Sequence changes in a nanobody modelled against a sigma-70 region 2 domain

The target was an RNA polymerase sigma-70 region 2 domain-containing protein from Prolixibacteraceae, and the sequence used may be one domain of it. Sigma factors of this family help bacterial RNA polymerase recognize promoters.

Target sequence: MTEQEFKNSVLPFSRKLYPMLKRILREEEETRDALQDLIVKLWNKRHELKKCQNQKAYIFTVARNYCFDLLKKKRTARFSENGELLFFNGRSR

The binder was a nanobody of 115 residues, numbered sequentially along the chain rather than by an antibody scheme.

Starting binder sequence: EVQLVESGGGLVQAGESLRLSCAASGSISGYLFIGWYRQPPGKQREGVAAILINGRLVYAESVKGRFAISKANAKNTVYLQMNSLRPEDTAVYYCKVQEGDTGYWGQGTQVTVSS

A model of the two together, with the target as the first chain:
């Protein structure tokens, strides 16, 4: 899969990938770093992606697995006063 | 699109238990979060309990130790076991599934706890 083919396959879904990550991470910079990392992981899987019958399903499977791993790193989860789920790495000093 | 239908609400006395069910029109596996929310009379909706995609459970402080969330993926159903109910638990209870930035809500089921 060429770079242009990869961009055409993945770019239409970036509008959905970013909010998915931000729902967990909340911070703009951390979310952008995570999206970049996810795009690199998808690039490394570009040969599997090219062979898929359903590229959308494959991309979101990779994304959901990425979110699963992000949540492993969050020590604290709670509801905010407005009902949003919030995730924290724990205290730092 | 998934449709969610809550059931199991009703009128109970303080100290009693209820079990809520939320039937989904399709698979509930793979959602980022699945949870229960409630709206007390005259107040805004608040979170009650959630199951995260990694299986981790989250509870509002006011219900910890009294409520238990669970799911049966094979039945496309989410449950809320509510024990030691109090009048302040009176609310319309909603289930929600979160997929990315999109949340899908049920219609709600009324729970009324009298003293």
């Amino acid at each position: 899969m060429t770079e242009q083919e990869f961009k055409n396959s993945v770019l239409p879904f970036s509008r959905k990938l970013y909010p998915m990550l931000k729902r967990i991470l909340r911070e703009e910079e951390e979310t952008r770093d995570a999206l970049q990392d996810l795009i690199v992981k998808l690039w490394n899987k570009r040969h599997e992606l090219k062979k898929c019958q359903n590229q959308k399903a494959y991309i979101f499977t990779v994304a959901r697995n990425y979110c699963f791993d992000l949540l492993k790193k969050k020590r604290t989860a709670r509801f905010s006063e407005n009902g949003e789920l919030l995730f924290f790495n724990g205290r730092s000093r | 699109e998934v449709q969610l239908v809550e059931s199991g609400g009703g009128l109970v006395q303080a100290g009693e238990s209820l079990r809520l069910s939320c039937a989904a029109s399709g698979s509930i596996s793979g959602y980022l979060f699945i949870g229960w929310y409630r709206q007390p009379p005259g107040k805004q909706r608040e979170g009650v309990a959630a199951i995260l995609i990694n299986g981790r459970l989250v509870y509002a402080e006011s219900v910890k130790g009294r409520f238990a969330i669970s799911k049966a993926n094979a039945k496309n159903t989410v449950y809320l076991q509510m024990n030691s109910l109090r009048p302040e638990d009176t609310a319309v209870y909603y289930c929600k599934v979160q997929e990315g930035d999109t949340g899908y809500w049920g219609q709600g089921t009324q729970v009324t706890v009298s003293s």

The site combined a helical face, including the target's Arg23, Cys67, Phe68 and Leu71, with strands carrying Arg75, Ala77, Arg78, Phe79, Leu85 and Phe87. It was therefore both greasy and rich in positive charge. In the starting binder, CDR1 placed Leu32 against the target's Arg23, Ile24 and Cys67, and Phe33 against Arg23 and Leu85. CDR2 supplied most of the remaining contacts: Leu52, Ile53, Asn54 and Val58 packed on the target, while Arg56 hydrogen-bonded to its backbone. Asp101 in CDR3 lay against the target's Pro19. The complexes were all computer models, and binding was judged from those models and the scores of their interfaces, not from any measurement. Each mutant was compared with the best design up to that point, called the baseline.

The first mutant carried two substitutions, L32D in CDR1 and N54D in CDR2. Due to this pair, the predicted interaction was severely undermined, and the baseline stayed as it was. Leu32 had packed on the target's Arg23, Ile24 and Cys67, and Asn54 on Phe68 and Leu71. Neither aspartate could be placed reliably in the model, so the new contacts are unknown. A plausible reason is that two negative charges were brought to largely apolar surroundings, but the pair does not show which one mattered more.

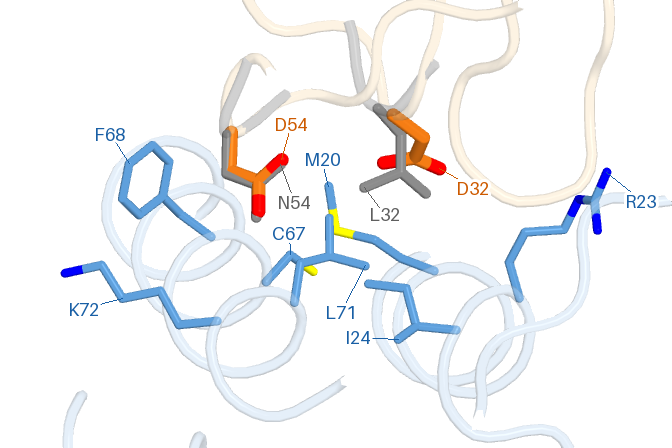
L32D and N54D in close-up, laid onto the earlier design's pose, with the old side chains in gray, the new ones in orange and the target's Met20, Arg23, Ile24, Cys67, Phe68, Leu71 and Lys72 in blue. In every panel, a dashed line is a polar contact in that particular model; only those that persist from model to model count as bonds in the text.

The second mutant combined L32D with D101E in CDR3. Relative to the baseline, the pair made the nanobody a far poorer predicted binder of the target, and neither substitution was kept. Asp101 had packed on the target's Pro19, and glutamate would keep its charge while lengthening the side chain. The model again gave no trustworthy placement for either new residue. The loss may reflect the charge at position 32, although this mutant could not separate the two changes.

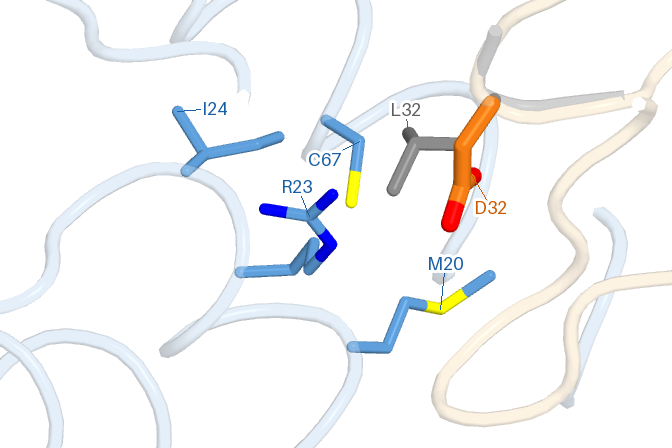
L32D in close-up, laid onto the earlier design's pose, with the target's Met20, Arg23, Ile24 and Cys67.

The third mutant tested R56K alone, in CDR2. Given this substitution, the model would expect diminished binding, and arginine remained in the baseline. Arg56 had hydrogen-bonded to the target's backbone at Leu71, Lys74 and Arg75. Lys56 kept the positive charge but made only slight contact with Lys74 and Arg75. The likely cost was the lost hydrogen bonding, for which arginine is better equipped than lysine.

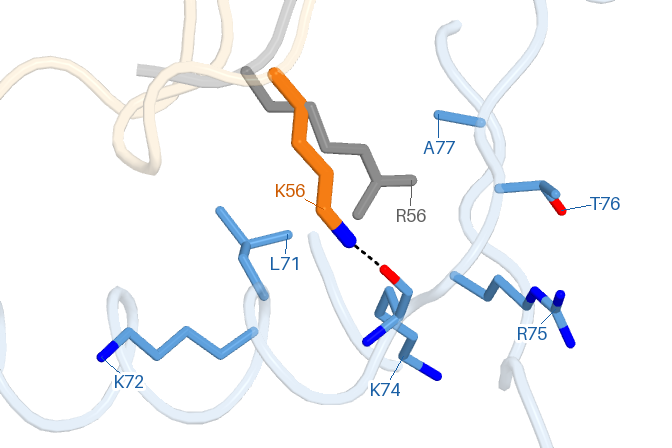
R56K in close-up, with the target's Leu71, Lys72, Lys74, Arg75, Thr76 and Ala77.

The fourth mutant carried I53K in CDR2. Due to I53K, the predicted interaction was heavily undermined, and the baseline was unchanged. Ile53 had packed on the target's Arg64, whereas Lys53 held no lasting contact. The whole pose shifted: Leu52 gained Thr76 and Ala77, but Leu32 lost Arg23 and Asn54 lost Phe68. A lysine facing an already basic surface was probably unfavorable through charge repulsion.

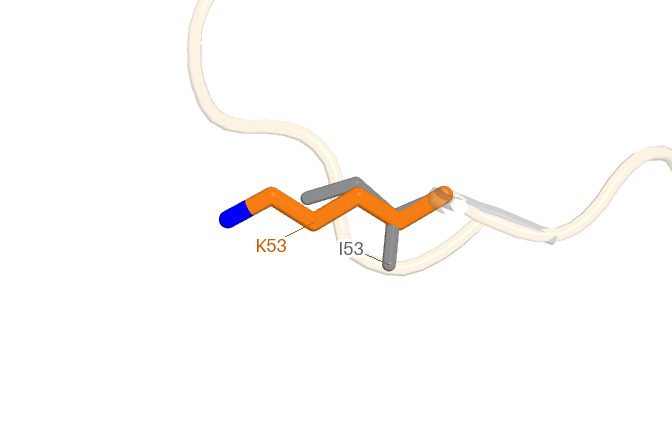
I53K in close-up, with the old binder laid onto the new pose and no target residue near enough to be drawn.

The fifth mutant paired L32K in CDR1 with E99V in CDR3. Relative to the baseline, it was a far poorer predicted binder of the target, and both substitutions were dropped. Lys32 left the target's Arg23, Ile24 and Cys67 and lay against Phe87 instead. Position 99 had no lasting contact before or after. In the shifted pose, Asn54 gained a hydrogen bond to the backbone of Lys72 but lost its packing on Phe68 and Leu71. The added positive charge may have suited this basic site poorly, though the two changes were not separated.

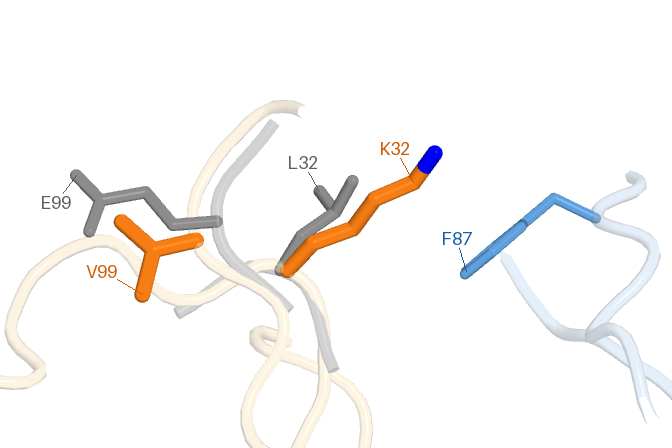
L32K and E99V in close-up, with the old binder laid onto the new pose and the target's Phe87.

The sixth mutant joined N54T to R56K, both in CDR2. Given the pair, the model would expect improved binding, and both substitutions entered the baseline. Thr54 kept the packing on the target's Phe68 and Leu71 and added Lys72. Lys56 again made only slight contact with Lys74 and Arg75, and Leu32 lost Arg23. Because R56K alone had been unfavorable in the starting binder, the gain probably came from threonine, whose methyl group suits a partly greasy patch.

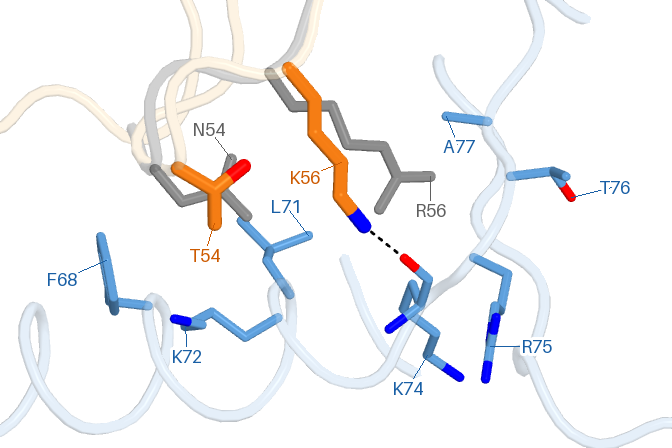
N54T and R56K in close-up, with the target's Phe68, Leu71, Lys72, Lys74, Arg75, Thr76 and Ala77.

The seventh mutant changed the new threonine by T54D. Due to T54D, the predicted interaction was severely undermined, and Thr54 stayed. Asp54 still touched the target's Phe68 and Leu71 but lost Lys72. Elsewhere, Leu32 regained Arg23 while Phe33 lost it. The probable penalty was a charged group held against apolar side chains.

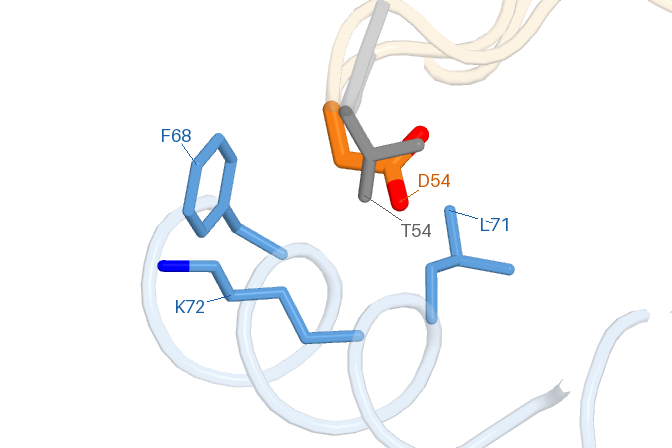
T54D in close-up, with the target's Phe68, Leu71 and Lys72.

The eighth mutant tested L32D by itself. Relative to the baseline, it was a far poorer predicted binder of the target, so Leu32 was retained. In this baseline, Leu32 packed on the target's Met20 and Cys67, and Asp32 could not be placed with confidence. With no companion change, the loss belonged to position 32, where an acid presumably could not replace leucine's greasy contact.

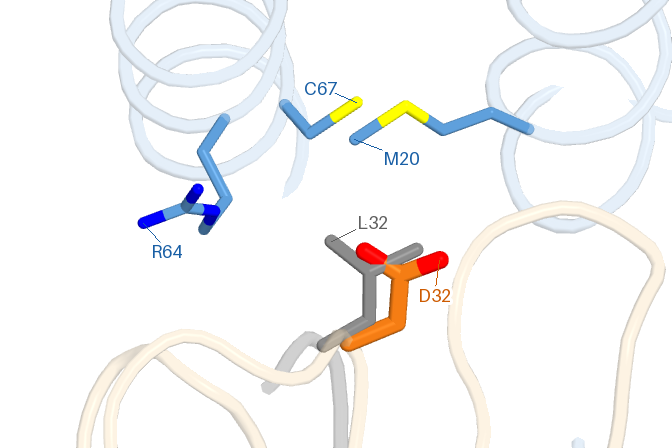
L32D in close-up, laid onto the earlier design's pose, with the target's Met20, Arg64 and Cys67.

The ninth mutant placed two arginines in CDR2, through L52R and T54R. Given these substitutions, the model would expect diminished binding, and the baseline was not altered. Arg52 kept the target's Phe87, added Ala77 and hydrogen-bonded to the backbone of Lys72, Lys73 and Arg75. Arg54 formed a salt bridge with Asp37 but also came close to the like-charged Lys73. The pose shifted, and Ile53 lost Arg64 and Phe68. The new polar contacts evidently did not compensate in the model, perhaps because more positive charge was added to a basic site.

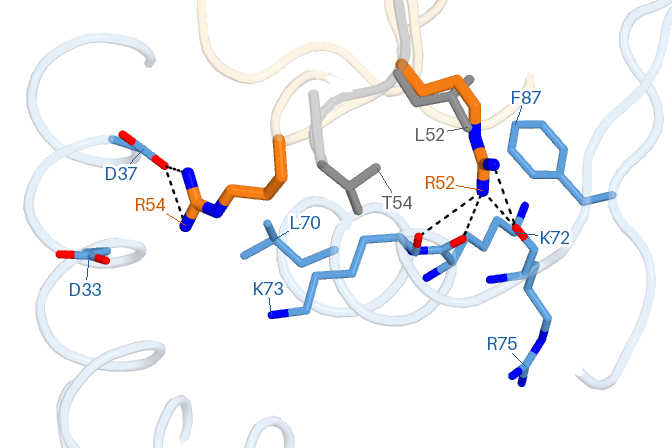
L52R and T54R in close-up, with the old binder laid onto the new pose and the target's Asp33, Asp37, Leu70, Lys72, Lys73, Arg75 and Phe87.

The tenth mutant combined L52S in CDR2 with D101N in CDR3. Due to the pair, the predicted interaction was heavily undermined, and neither was adopted. Leu52 had packed on the target's Phe87, but Ser52 made no lasting contact. Asn101 still packed on Pro19, as Asp101 had. Serine's small polar side chain is a plausible cause, although the loss of charge at position 101 could also have contributed.

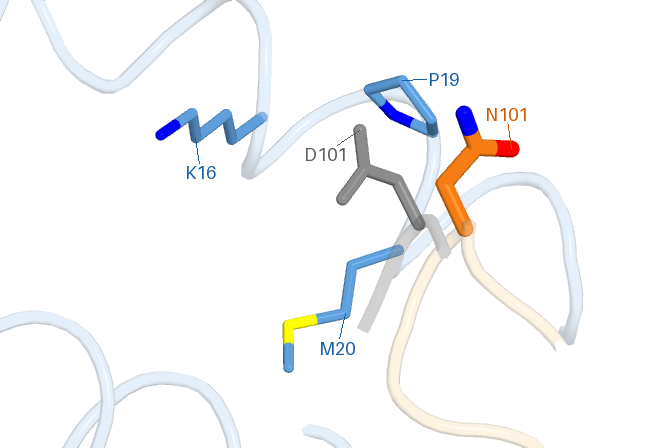
D101N in close-up, with the target's Lys16, Pro19 and Met20.

The eleventh mutant carried L32F. Relative to the baseline, it was a poorer predicted binder of the target, and leucine was kept. Phe32 retained the target's Cys67 and exchanged Met20 for Ile24. Tyr37 gained a hydrogen bond to the backbone of Gly83, while Phe33 lost Arg23. Phenylalanine is also greasy, so its greater bulk may have been the difficulty.

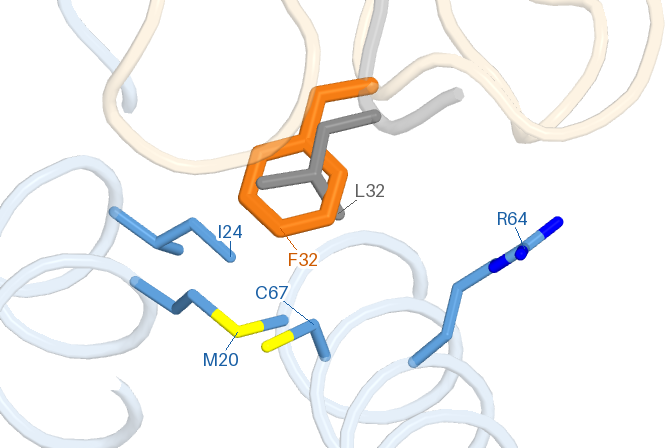
L32F in close-up, with the target's Met20, Ile24, Arg64 and Cys67.

The twelfth mutant paired F33L in CDR1 with T54W in CDR2. Given the pair, the model would expect greatly diminished binding, and the baseline stood. Leu33 kept the target's Leu85 but lost Arg23. Trp54 retained Phe68, Leu71 and Lys72 and added Phe87, yet Ile53 lost Arg64 and Asp101 lost Pro19. The larger aromatic side chain may have disturbed its neighbors, but the two effects could not be divided.

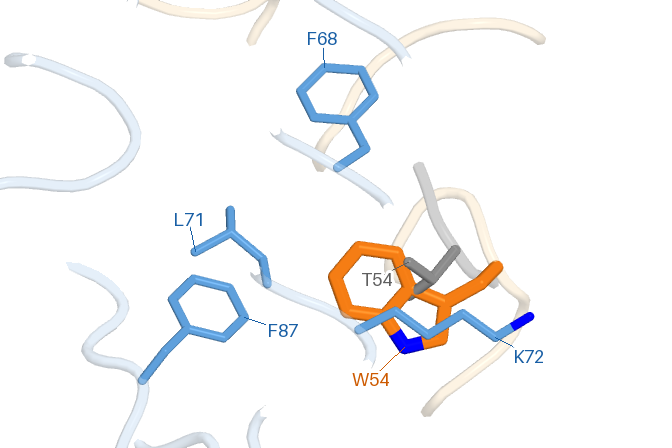
T54W in close-up, with the target's Phe68, Leu71, Lys72 and Phe87.

The thirteenth mutant joined F33L to D101E. Due to these substitutions, the predicted interaction was undermined, and neither was carried forward. Leu33 again kept the target's Leu85 without Arg23, while Glu101 still packed on Pro19. Leucine has no aromatic ring to set against a positively charged arginine, which may explain part of the loss.

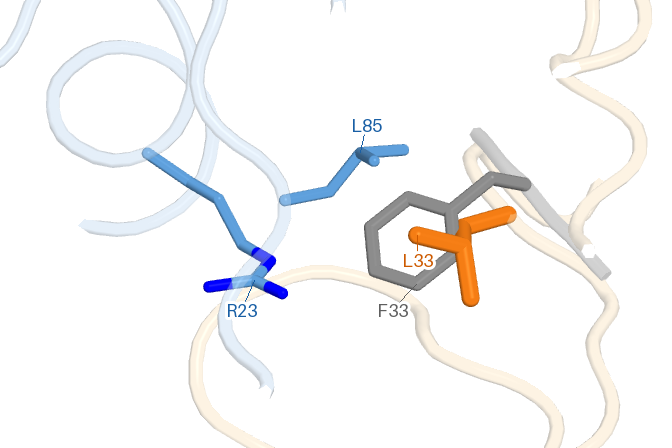
F33L in close-up, with the target's Arg23 and Leu85.

The fourteenth mutant combined K56R in CDR2 with G100Y in CDR3. Relative to the baseline, it was a better predicted binder of the target, and both substitutions were carried forward. Arg56 recovered a hydrogen bond to the backbone of the target's Lys74. Tyr100 packed on Met20 and Phe60, where Gly100 had made only slight contact with Met20. Both changes added plausible contacts, but the pair did not reveal their separate shares.

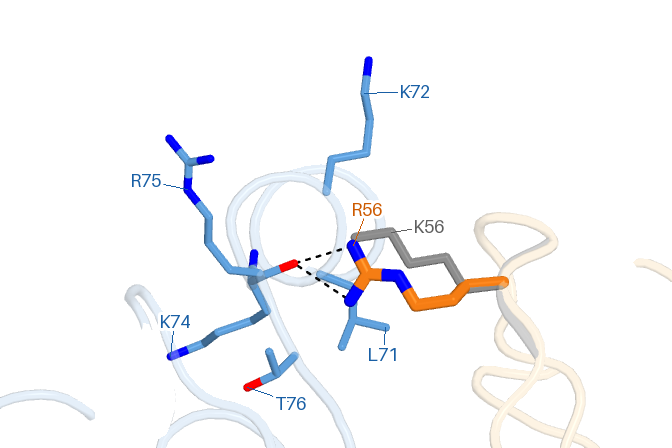
K56R in close-up, with the target's Leu71, Lys72, Lys74, Arg75 and Thr76.

The fifteenth mutant carried Y59I in CDR2 and Y100G in CDR3. Given the pair, the model would expect essentially unaltered binding, and the baseline kept both tyrosines. Tyr59 had only grazed the target's Phe79, and Ile59 made no lasting contact. Gly100 gave up the packing on Phe60 and most of that on Met20. The contacts do not explain why this loss cost so little; Tyr100 may have contributed little, or Y59I may have offset its removal.

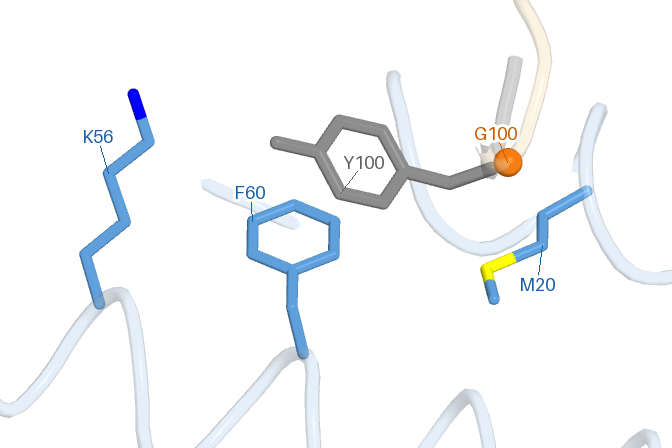
Y100G in close-up, with the target's Met20, Lys56 and Phe60.

The sixteenth mutant carried F33D alone. Due to F33D, the predicted interaction was reinforced, and Asp33 joined the baseline. Phe33 had packed on the target's Arg23 and Leu85; Asp33 kept Leu85 and formed a salt bridge with Arg23. Gln98 also gained a hydrogen bond to Arg23, and Asp101 gained packing on Met20. The likely benefit was the pairing of opposite charges.

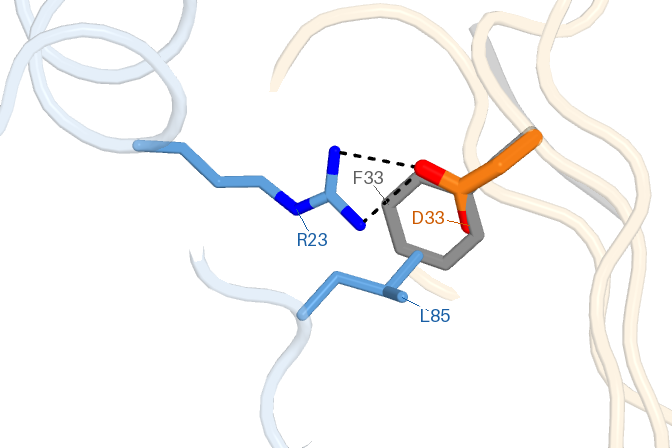
F33D in close-up, with the target's Arg23 and Leu85.

The seventeenth mutant carried G30P and L32E, both in CDR1. Relative to the baseline, it was a far poorer predicted binder of the target, and neither substitution was retained. Position 30 only grazed the target's Arg64 before and after. Leu32 had touched Met20, Arg64, Cys67 and Leu71 lightly, whereas Glu32 held no lasting contact. Thr54 also lost Lys72, and Gln98 lost its hydrogen bond to Arg23. An acid at position 32 was again a plausible cause, though proline's rigidity may have added to it.

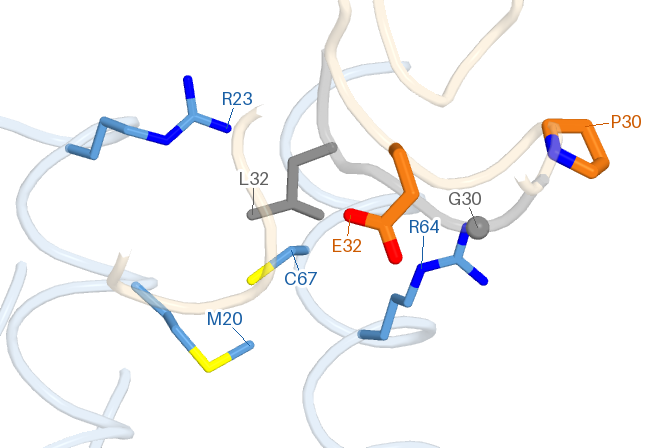
G30P and L32E in close-up, with the target's Met20, Arg23, Arg64 and Cys67.

The overall best design was therefore the F33D mutant, which differed from the starting binder by F33D, N54T and G100Y, with Arg56 restored. It was predicted to be far better than the start, and its modelled interface was confident.

Final binder sequence: EVQLVESGGGLVQAGESLRLSCAASGSISGYLDIGWYRQPPGKQREGVAAILITGRLVYAESVKGRFAISKANAKNTVYLQMNSLRPEDTAVYYCKVQEYDTGYWGQGTQVTVSS

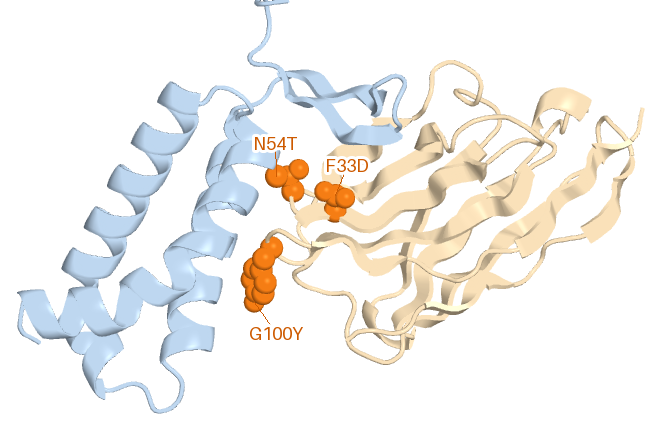
The whole final complex, with the target in pale blue, the binder in pale orange and the side chains that differ from the start as orange spheres.

Taken together, the predictions favored a binder that matched greasy contacts with greasy side chains and reserved its charge for specific partners. Position 32 favored leucine: aspartate and phenylalanine each lost alone, and lysine and glutamate lost in pairs. Position 33 favored aspartate, facing the target's Arg23. Position 53 favored isoleucine over lysine, and position 52 appeared to favor leucine, although arginine and serine were tried there only with companions. Position 54 seemed best served by threonine; aspartate was clearly unfavorable, while tryptophan and arginine were tested only in pairs. Arginine at position 56 was favored for its hydrogen bonding to the target's backbone. Asp101 was worth keeping, with a modelled salt bridge to Lys16, but its alternatives were never isolated. The value of Tyr100 remained uncertain, and Val58, which packed on the target's Ala77, Arg78, Phe79 and Leu85, was never varied. The main things to avoid were added positive charge near this basic surface and acids set against its greasy patches: a negative charge helped at position 33, but not at 32 or 54.